# A nanobody against a fungal Orf172 domain

A proline sat in the middle of this site, just past a short strand of the target, where several nanobody side chains converged on it. The target was the bacteriophage T5 Orf172 DNA-binding domain-containing protein of Gymnopus androsaceus JB14. All structures and binding effects here were computed rather than measured, and may be mistaken.

Target sequence: MKRSREFLKRRLEVLKARPISAADGPGFLYPFFETDYMVKVGTTVNPCQRKRQWNTDCYNPLRVWYDPIPCPNSHRAEAIAHILLEMRCLDRPKRACLTCGKRHREKFTFNGTRQEILRRVRRVLLRAISM

Starting nanobody: QVQLQESGGGLVQPGGSLRLSCAASGSIRILLWMGWYRQAPGKQREQVATILSSGHINYADSVKGRFTISRDNAKNTVYLQMNSLKPEDTAVYYCNAFYLIRGGTAEQSWGQGTQVTVSS

Modelled complex:
Amino acid sequence: MKRSREFLKRRLEVLKARPISAADGPGFLYPFFETDYMVKVGTTVNPCQRKRQWNTDCYNPLRVWYDPIPCPNSHRAEAIAHILLEMRCLDRPKRACLTCGKRHREKFTFNGTRQEILRRVRRVLLRAISM
Amino acid sequence: QVQLQESGGGLVQPGGSLRLSCAASGSIRILLWMGWYRQAPGKQREQVATILSSGHINYADSVKGRFTISRDNAKNTVYLQMNSLKPEDTAVYYCNAFYLIRGGTAEQSWGQGTQVTVSS
């Protein structure tokens, strides 16, 4: 269930104003489609290793992965990206995964074709890494 | 084909200062972030300072208060003012940038590096 636009705008301004922590080092934002219209965005320092962990912990051969995006402060970028995605998504489901039983955080649903959704999500991620 | 051109490295005594420059040239549509990394012999490359297109800046703890990153957006150039230099600042300093080129492709580039040596 997505939060109100006013709350998200306020939260975004808080994140943007917060000093960047030196402990928040470089990494990658990685997007993947869990379904044709549901996208997860996470962060990692090692995209190949993280993909293997997902495949081990929660195998889904239908998952479609996209090129990870380098960023200098990956946790800040992820937090901003999640707010921007929530402002634009249809829904933000928080149900336990039927495959592994874990609550996979920060999945977002969208209308459109996979290509249209990817273009919108990628544009958001590029914005988040540079705000 | 974006090129990063670094300058300003050299040999300096402890306590001295140097100013590094990095100019990005080529078909850049949007410059998303730029920064400086360094690599000392036998060590991993580490982030020194970055500046986002928003103007937000981050420094490694080891250089805070001594180094200042700045930029000239008109020239797609960043600078690193390095004051109160210490022998442990000795490294090859690399400029790094992430940008969009015409056509929407996002790319990352690195400079060739410039040597900074702090020695008495």
């Amino acid at each position: 269930m997505k939060r109100s636009r006013e709350f998200l705008k306020r939260r975004l301004e808080v994140l943007k104003a917060r000093p960047i922590s030196a402990a928040d080092g470089p990494g990658f934002l990685y997007p993947f489609f869990e379904t044709d219209y549901m996208v997860k965005v996470g962060t990692t320092v090692n995209p190949c290793q993280r993909k293997r962990q997902w495949n081990t912990d929660c195998y889904n051969p239908l998952r479609v992965w996209y090129d990870p995006i380098p960023c200098p402060n990956s946790h800040r970028a992820e937090a901003i990206a999640h707010i921007l995605l929530e402002m634009r998504c249809l829904d933000r489901p928080k149900r336990a995964c039927l495959t592994c039983g874990k609550r996979h955080r920060e999945k977002f649903t969208f209308n459109g074709t996979r290509q249209e959704i990817l273009r919108r999500v990628r544009r958001v991620l590029l914005r988040a890494i540079s705000m | 084909q974006v090129q990063l051109q670094e300058s300003g490295g050299g040999l300096v005594q402890p306590g001295g200062s140097l100013r590094l420059s990095c100019a990005a040239s080529g078909s850049i549509r949007i410059l998303l972030w730029m920064g400086w990394y360094r690599q000392a012999p036998g060590k991993q490359r580490e982030q020194v300072a970055t500046i986002l297109s928003s103007g937000h800046i981050n420094y490694a703890d080891s250089v805070k208060g001594r180094f200042t990153i700045s930029r000239d957006n008109a020239k797609n150039t960043v600078y690193l003012q390095m004051n109160s230099l210490k022998p442990e600042d000795t490294a090859v300093y690399y400029c790094n940038a992430f940008y969009l080129i015409r056509g929407g492709t996002a790319e990352q580039s690195w400079g060739q590096g410039t040597q900074v040596t702090v020695s008495s």

Numbering runs sequentially along each chain, not by an antibody scheme. Residues belong to the binder unless marked as the target's.

That proline, target P72, met W33 of CDR1 and T50 and L52 of CDR2. Nearby, F98 of CDR3 covered a hydrophobic patch joining the target's strand (I69, P70) to a helix (L126, I129). Each trial edited the baseline, meaning the best design so far.

## The strand and the neighbouring helix

Trial 1 made W33→Y, S53→G and G104→A, which the model said strengthened the interface. Y33 kept tryptophan's packing against target P70, C71, P72 and I129 and added a hydrogen bond to that P70's backbone. In this structure, G53 and A104 gave up hydrogen bonds to target S130 and R122, respectively. Tyrosine plausibly suited a nonpolar surface with exposed backbone, but its contribution was not isolated. All three edits entered the baseline.

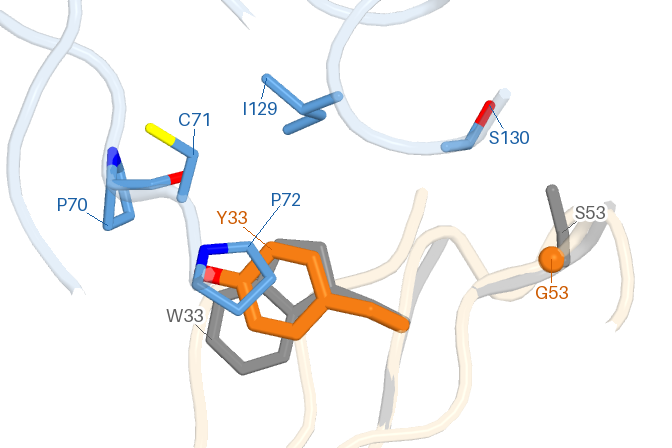
W33→Y and S53→G beside target P70, P72, I129 and S130, with old side chains gray, new ones orange and target residues blue. In every panel, a dashed line is a polar contact in that particular model; a bond that most other predictions lack is treated as absent in the text.

Trial 2 paired L32→V with N58→T, and the predicted outcome was a loss of binding. In CDR1, the shorter valine touched target I129 in place of L126. In CDR2, T58 traded packing against target I20 for a hydrogen bond to target N73. Either lost contact could have mattered, and neither edit was kept.

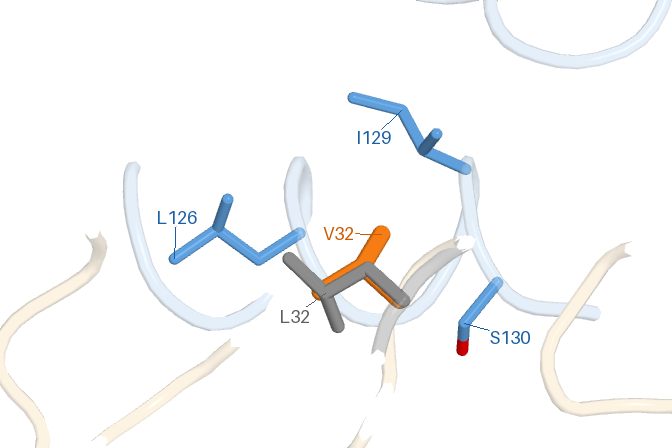
L32→V beside target L126, I129 and S130.

My read on trial 3, L52→I and Q108→W, was a large loss in predicted affinity. L52 had rested against target I20 and P72, and Q108 of CDR3 against target P70. The variant could not be placed reliably, so a poor fit from altered branching or added bulk remained a guess.

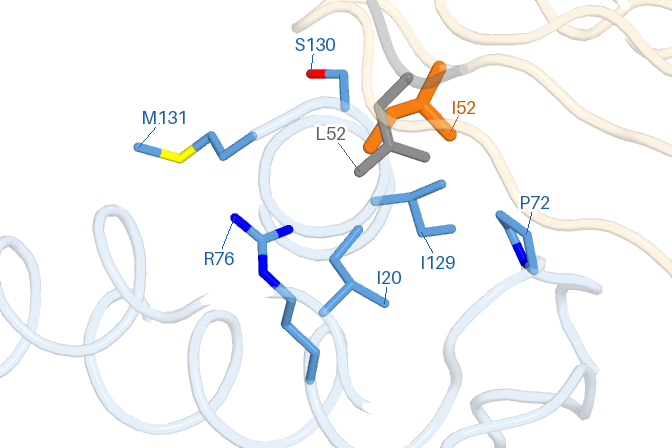
L52→I among target I20, P72, R76 and S130.

Trial 4 combined L32→T, Y33→F and T50→L, which the model said greatly weakened the interface. The original residues had spanned the target from L126 to P72, and no dependable binding mode emerged without them. The edits shortened a hydrophobic side chain, removed tyrosine's hydroxyl and added bulk beside target P72, so the cause was ambiguous.

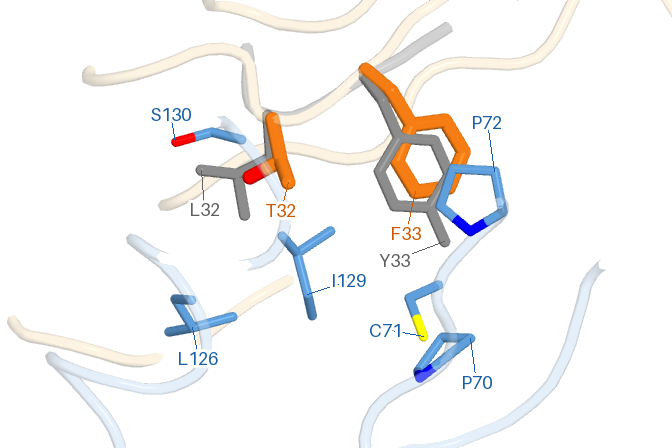
Y33→F and L32→T near target P70, P72, L126 and S130.

## CDR2 and the target's loops

For trial 5, N58→D and L100→I, the computed outcome was weaker binding. D58 still lay against target I20 and gained a hydrogen bond to target N73, while I100 in CDR3 made firmer contact with target L126. However, framework Q47 lost its bond to the backbone of target P72, which may have outweighed those additions.

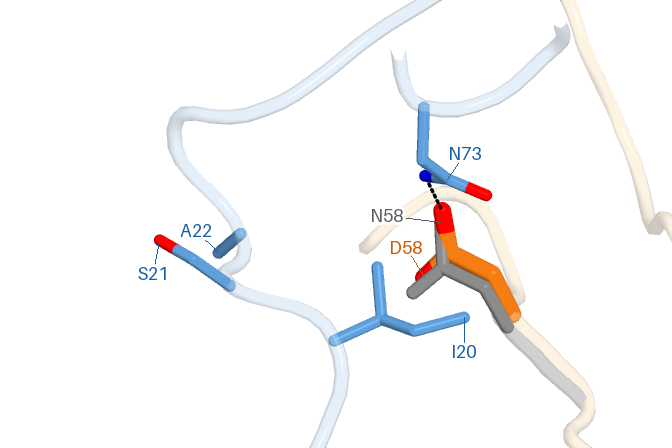
N58→D beside target I20, A22 and N73.

Trial 6 made S54→T, H56→L and I57→Y, and I read the prediction as a steep drop in affinity. S54 had hydrogen-bonded to the target's backbone at S130 and M131, and H56 to that of target K16 and M131, whereas I57 only grazed target I20. Leucine's side chain cannot form such bonds, a possible explanation that the uncertain complex could not confirm.

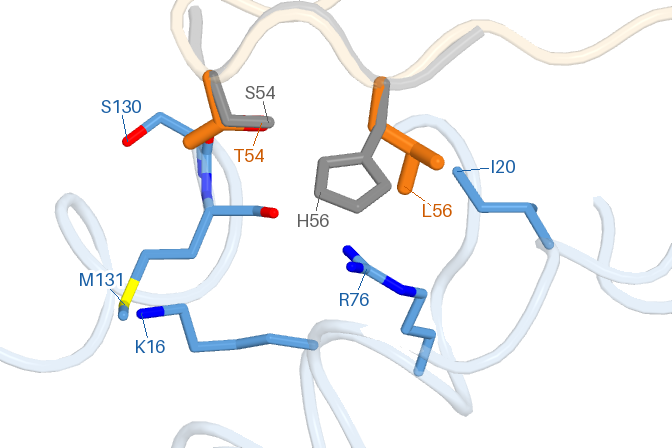
H56→L and S54→T, laid onto the baseline's pose, near target K16, I20, S130 and M131.

Trial 7 introduced L52→D, L100→N and A106→F, and the model reported a much weaker interface. L52 had covered nonpolar surface, while A106 and, marginally, L100 had touched target L126. No convincing arrangement was found. Burying aspartate's charge beside target I20 and P72 could have been costly, though the CDR3 edits were also suspects.

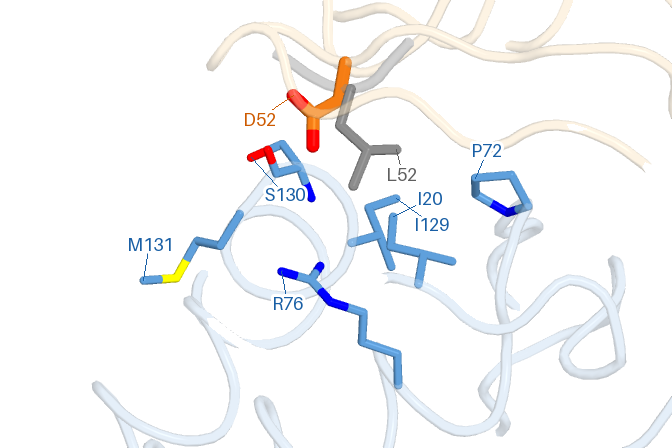
L52→D, superimposed on the baseline's pose, near target I20, P72 and R76.

The predicted outcome of trial 8, L52→M and Y59→F, was a large loss of binding. Both edits were conservative, yet the nanobody's placement became uncertain. Because Y59 had only brushed target A22, a need for leucine's shape at position 52 seemed the likelier explanation.

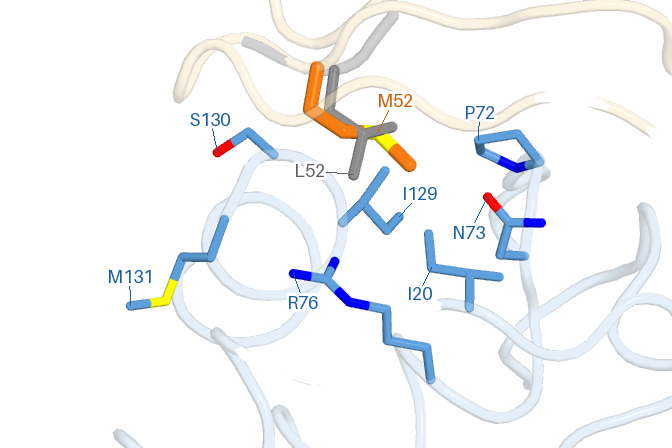
L52→M among target I20, P72, N73 and S130.

## The hydrophobic patch

My read on trial 9, G53→M, S54→G and F98→R, was sharply lower modelled affinity. The nanobody shifted, and R98 lay away from the patch, hydrogen-bonding to target N73 and the backbone of target D24 and P72. Position 54 lost its hold on target S130 and M131, and Y33 its bond to target P70. The new polar contacts apparently could not replace the old arrangement.

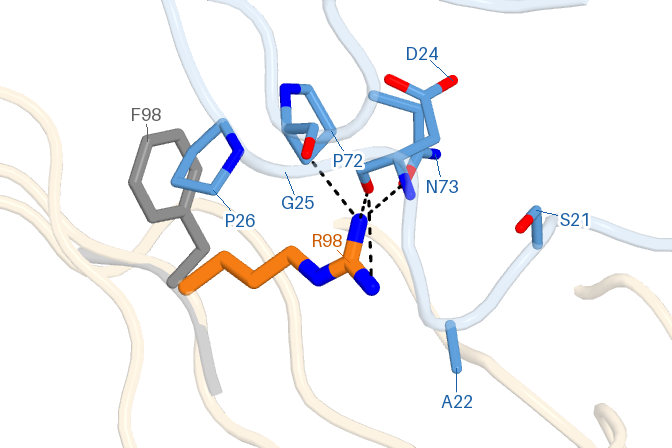
F98→R near target D24, P26, P72 and N73, with the old binder laid onto the new pose.

Trial 10 made Y33→V, L52→H and F98→V, which the model said severely weakened the interface. No trustworthy complex resulted. Both aromatic rings had bridged the target's strand and helix, and valines were probably too short to do so, although the more polar H52 may have contributed.

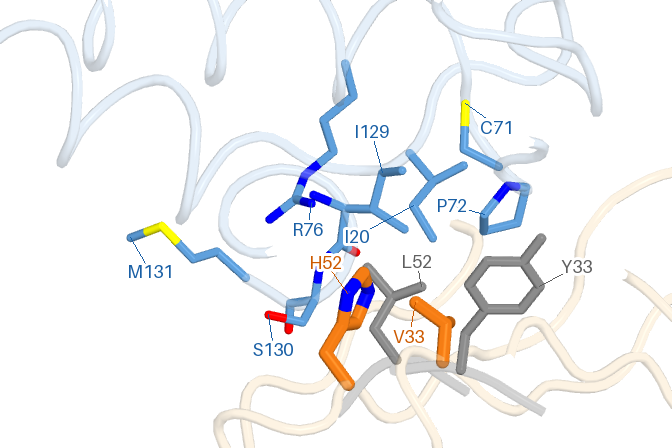
L52→H and Y33→V near target I20, C71, P72 and I129.

## The rim of the site

Trial 11 paired H56→R with N58→S, and the predicted outcome was a gain in binding. Histidine's bonds to the backbone of target K16 and M131 gave way to arginine's bonds to that of target A17 and R18. S58 preserved the contact with target I20. Arginine's reach and hydrogen-bond donors may have compensated for the like charge of nearby target R76. Both edits joined the baseline.

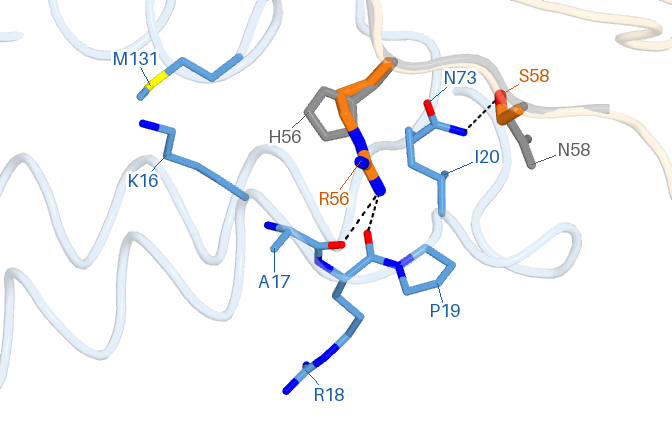
H56→R and N58→S beside target K16, A17, R18 and I20.

For trial 12, M34→D and T105→R, my read was probably no real difference in predicted affinity. Position 34 had no lasting target contact in either form, and position 105 merely skimmed target R122. The baseline stayed as it was.

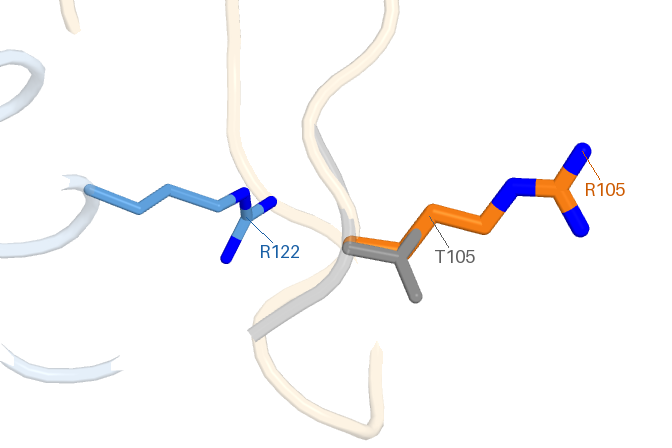
T105→R beside target R122.

Trial 13 combined Y33→F, R56→Y and A104→F, which the model said left the interface about as strong. F33 retained the ring's packing without the hydrogen bond, Y56 bonded to the backbone of target R18 and I20, and F104 added contact with target R123 and L126. The hydroxyl at position 33 thus looked dispensable here, though the other edits may have masked a cost. None was carried forward.

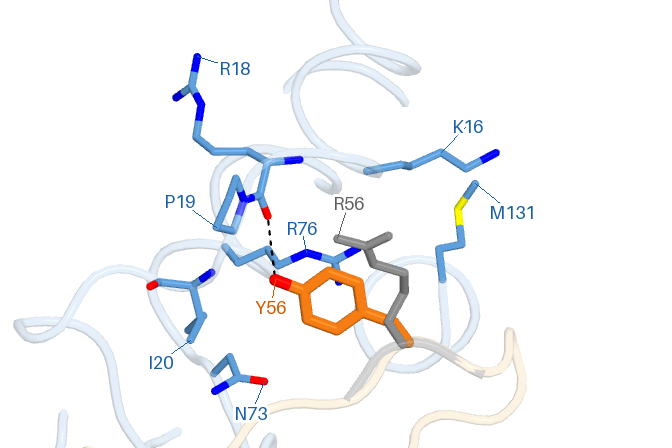
R56→Y among target R18, I20 and R76.

## The centre of the interface

The computed outcome of trial 14, L32→V, L52→K and T105→R, was a loss of binding. V32 again let go of target L126, and R105 made no stable contact. K52 kept this baseline's contact with target S130 and bonded to target N73, but brought positive charge near target R76. Repulsion may have contributed, as may the lost contacts of R56 with target A17 and F98 with target I129.

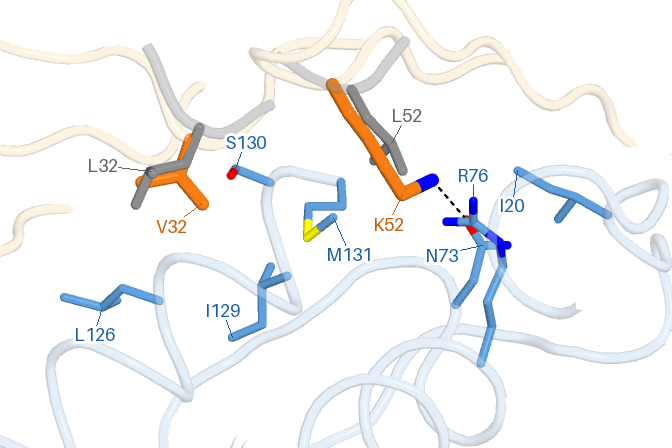
L52→K and L32→V near target N73, R76, L126 and S130.

Trial 15 made Y33→H, Y59→W and F98→A, and my read was a large fall in expected affinity. The variant had no well-defined placement. Alanine removed the ring covering the hydrophobic patch, a plausible cause, though inseparable from a more polar ring at 33 and extra bulk near target A22.

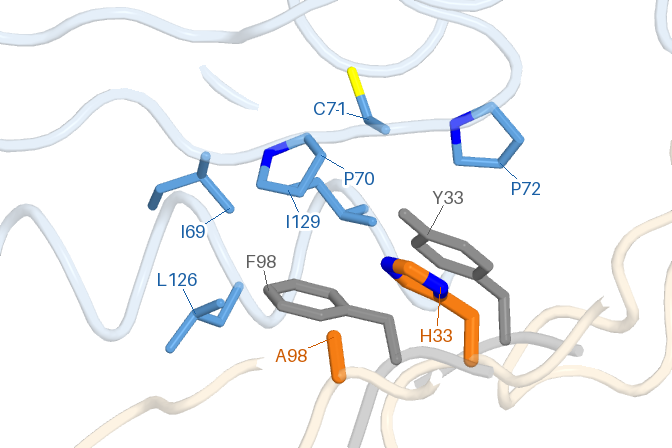
Y33→H and F98→A beside target I69, P70, L126 and I129.

Trial 16 paired L52→K with F98→L, which the model said greatly weakened the interface. No reliable complex emerged. K52 had still allowed one in trial 14, which suggested, despite the differing companion edits, that leucine could not substitute for phenylalanine over target I69, P70, L126 and I129.

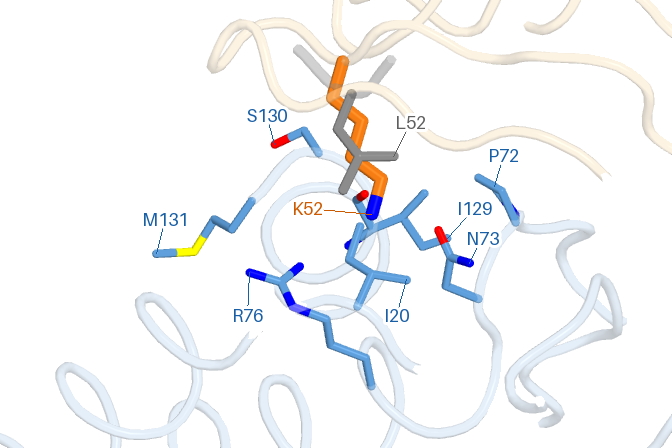
L52→K among target P72, N73, R76 and S130.

## The whole interface

The best design came from trial 11. It carried W33→Y, S53→G, H56→R, N58→S and G104→A, and was predicted to bind better than the start. In its confidently modelled interface, G53 and A104 made backbone hydrogen bonds to target S130 and R122, so the bonds lost in trial 1 were not lasting costs.

Final nanobody: QVQLQESGGGLVQPGGSLRLSCAASGSIRILLYMGWYRQAPGKQREQVATILGSGRISYADSVKGRFTISRDNAKNTVYLQMNSLKPEDTAVYYCNAFYLIRGATAEQSWGQGTQVTVSS

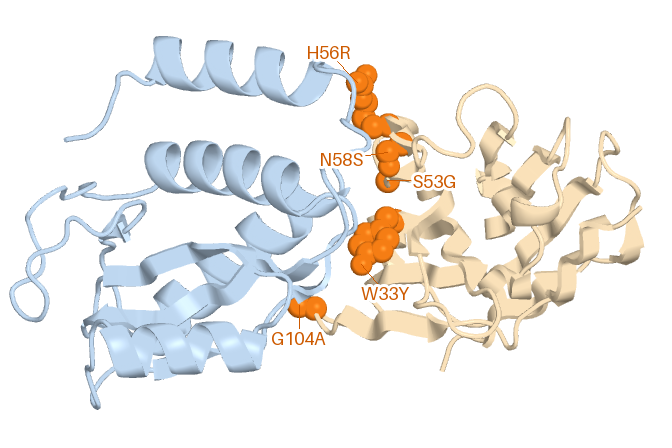
The final complex, with the target pale blue, the binder pale orange and side chains that differ from the start as orange spheres.

Because edits always came in groups, the preferences at single positions remained inferences. The predictions favored aromatic rings across the target's strand and helix, with tyrosine or possibly phenylalanine at 33 and phenylalanine at 98, flanked by leucines at 32 and 52. Around that core they favored hydrogen bonds to the target's backbone from Q47, S54 and a side chain such as arginine or tyrosine at 56, with a small serine at 58 against target I20. Positions 34, 104 and 105 appeared more forgiving. They disfavored designs that shortened L32, replaced L52, removed the ring at 98, or gained a bond to target N73 while giving up established contacts.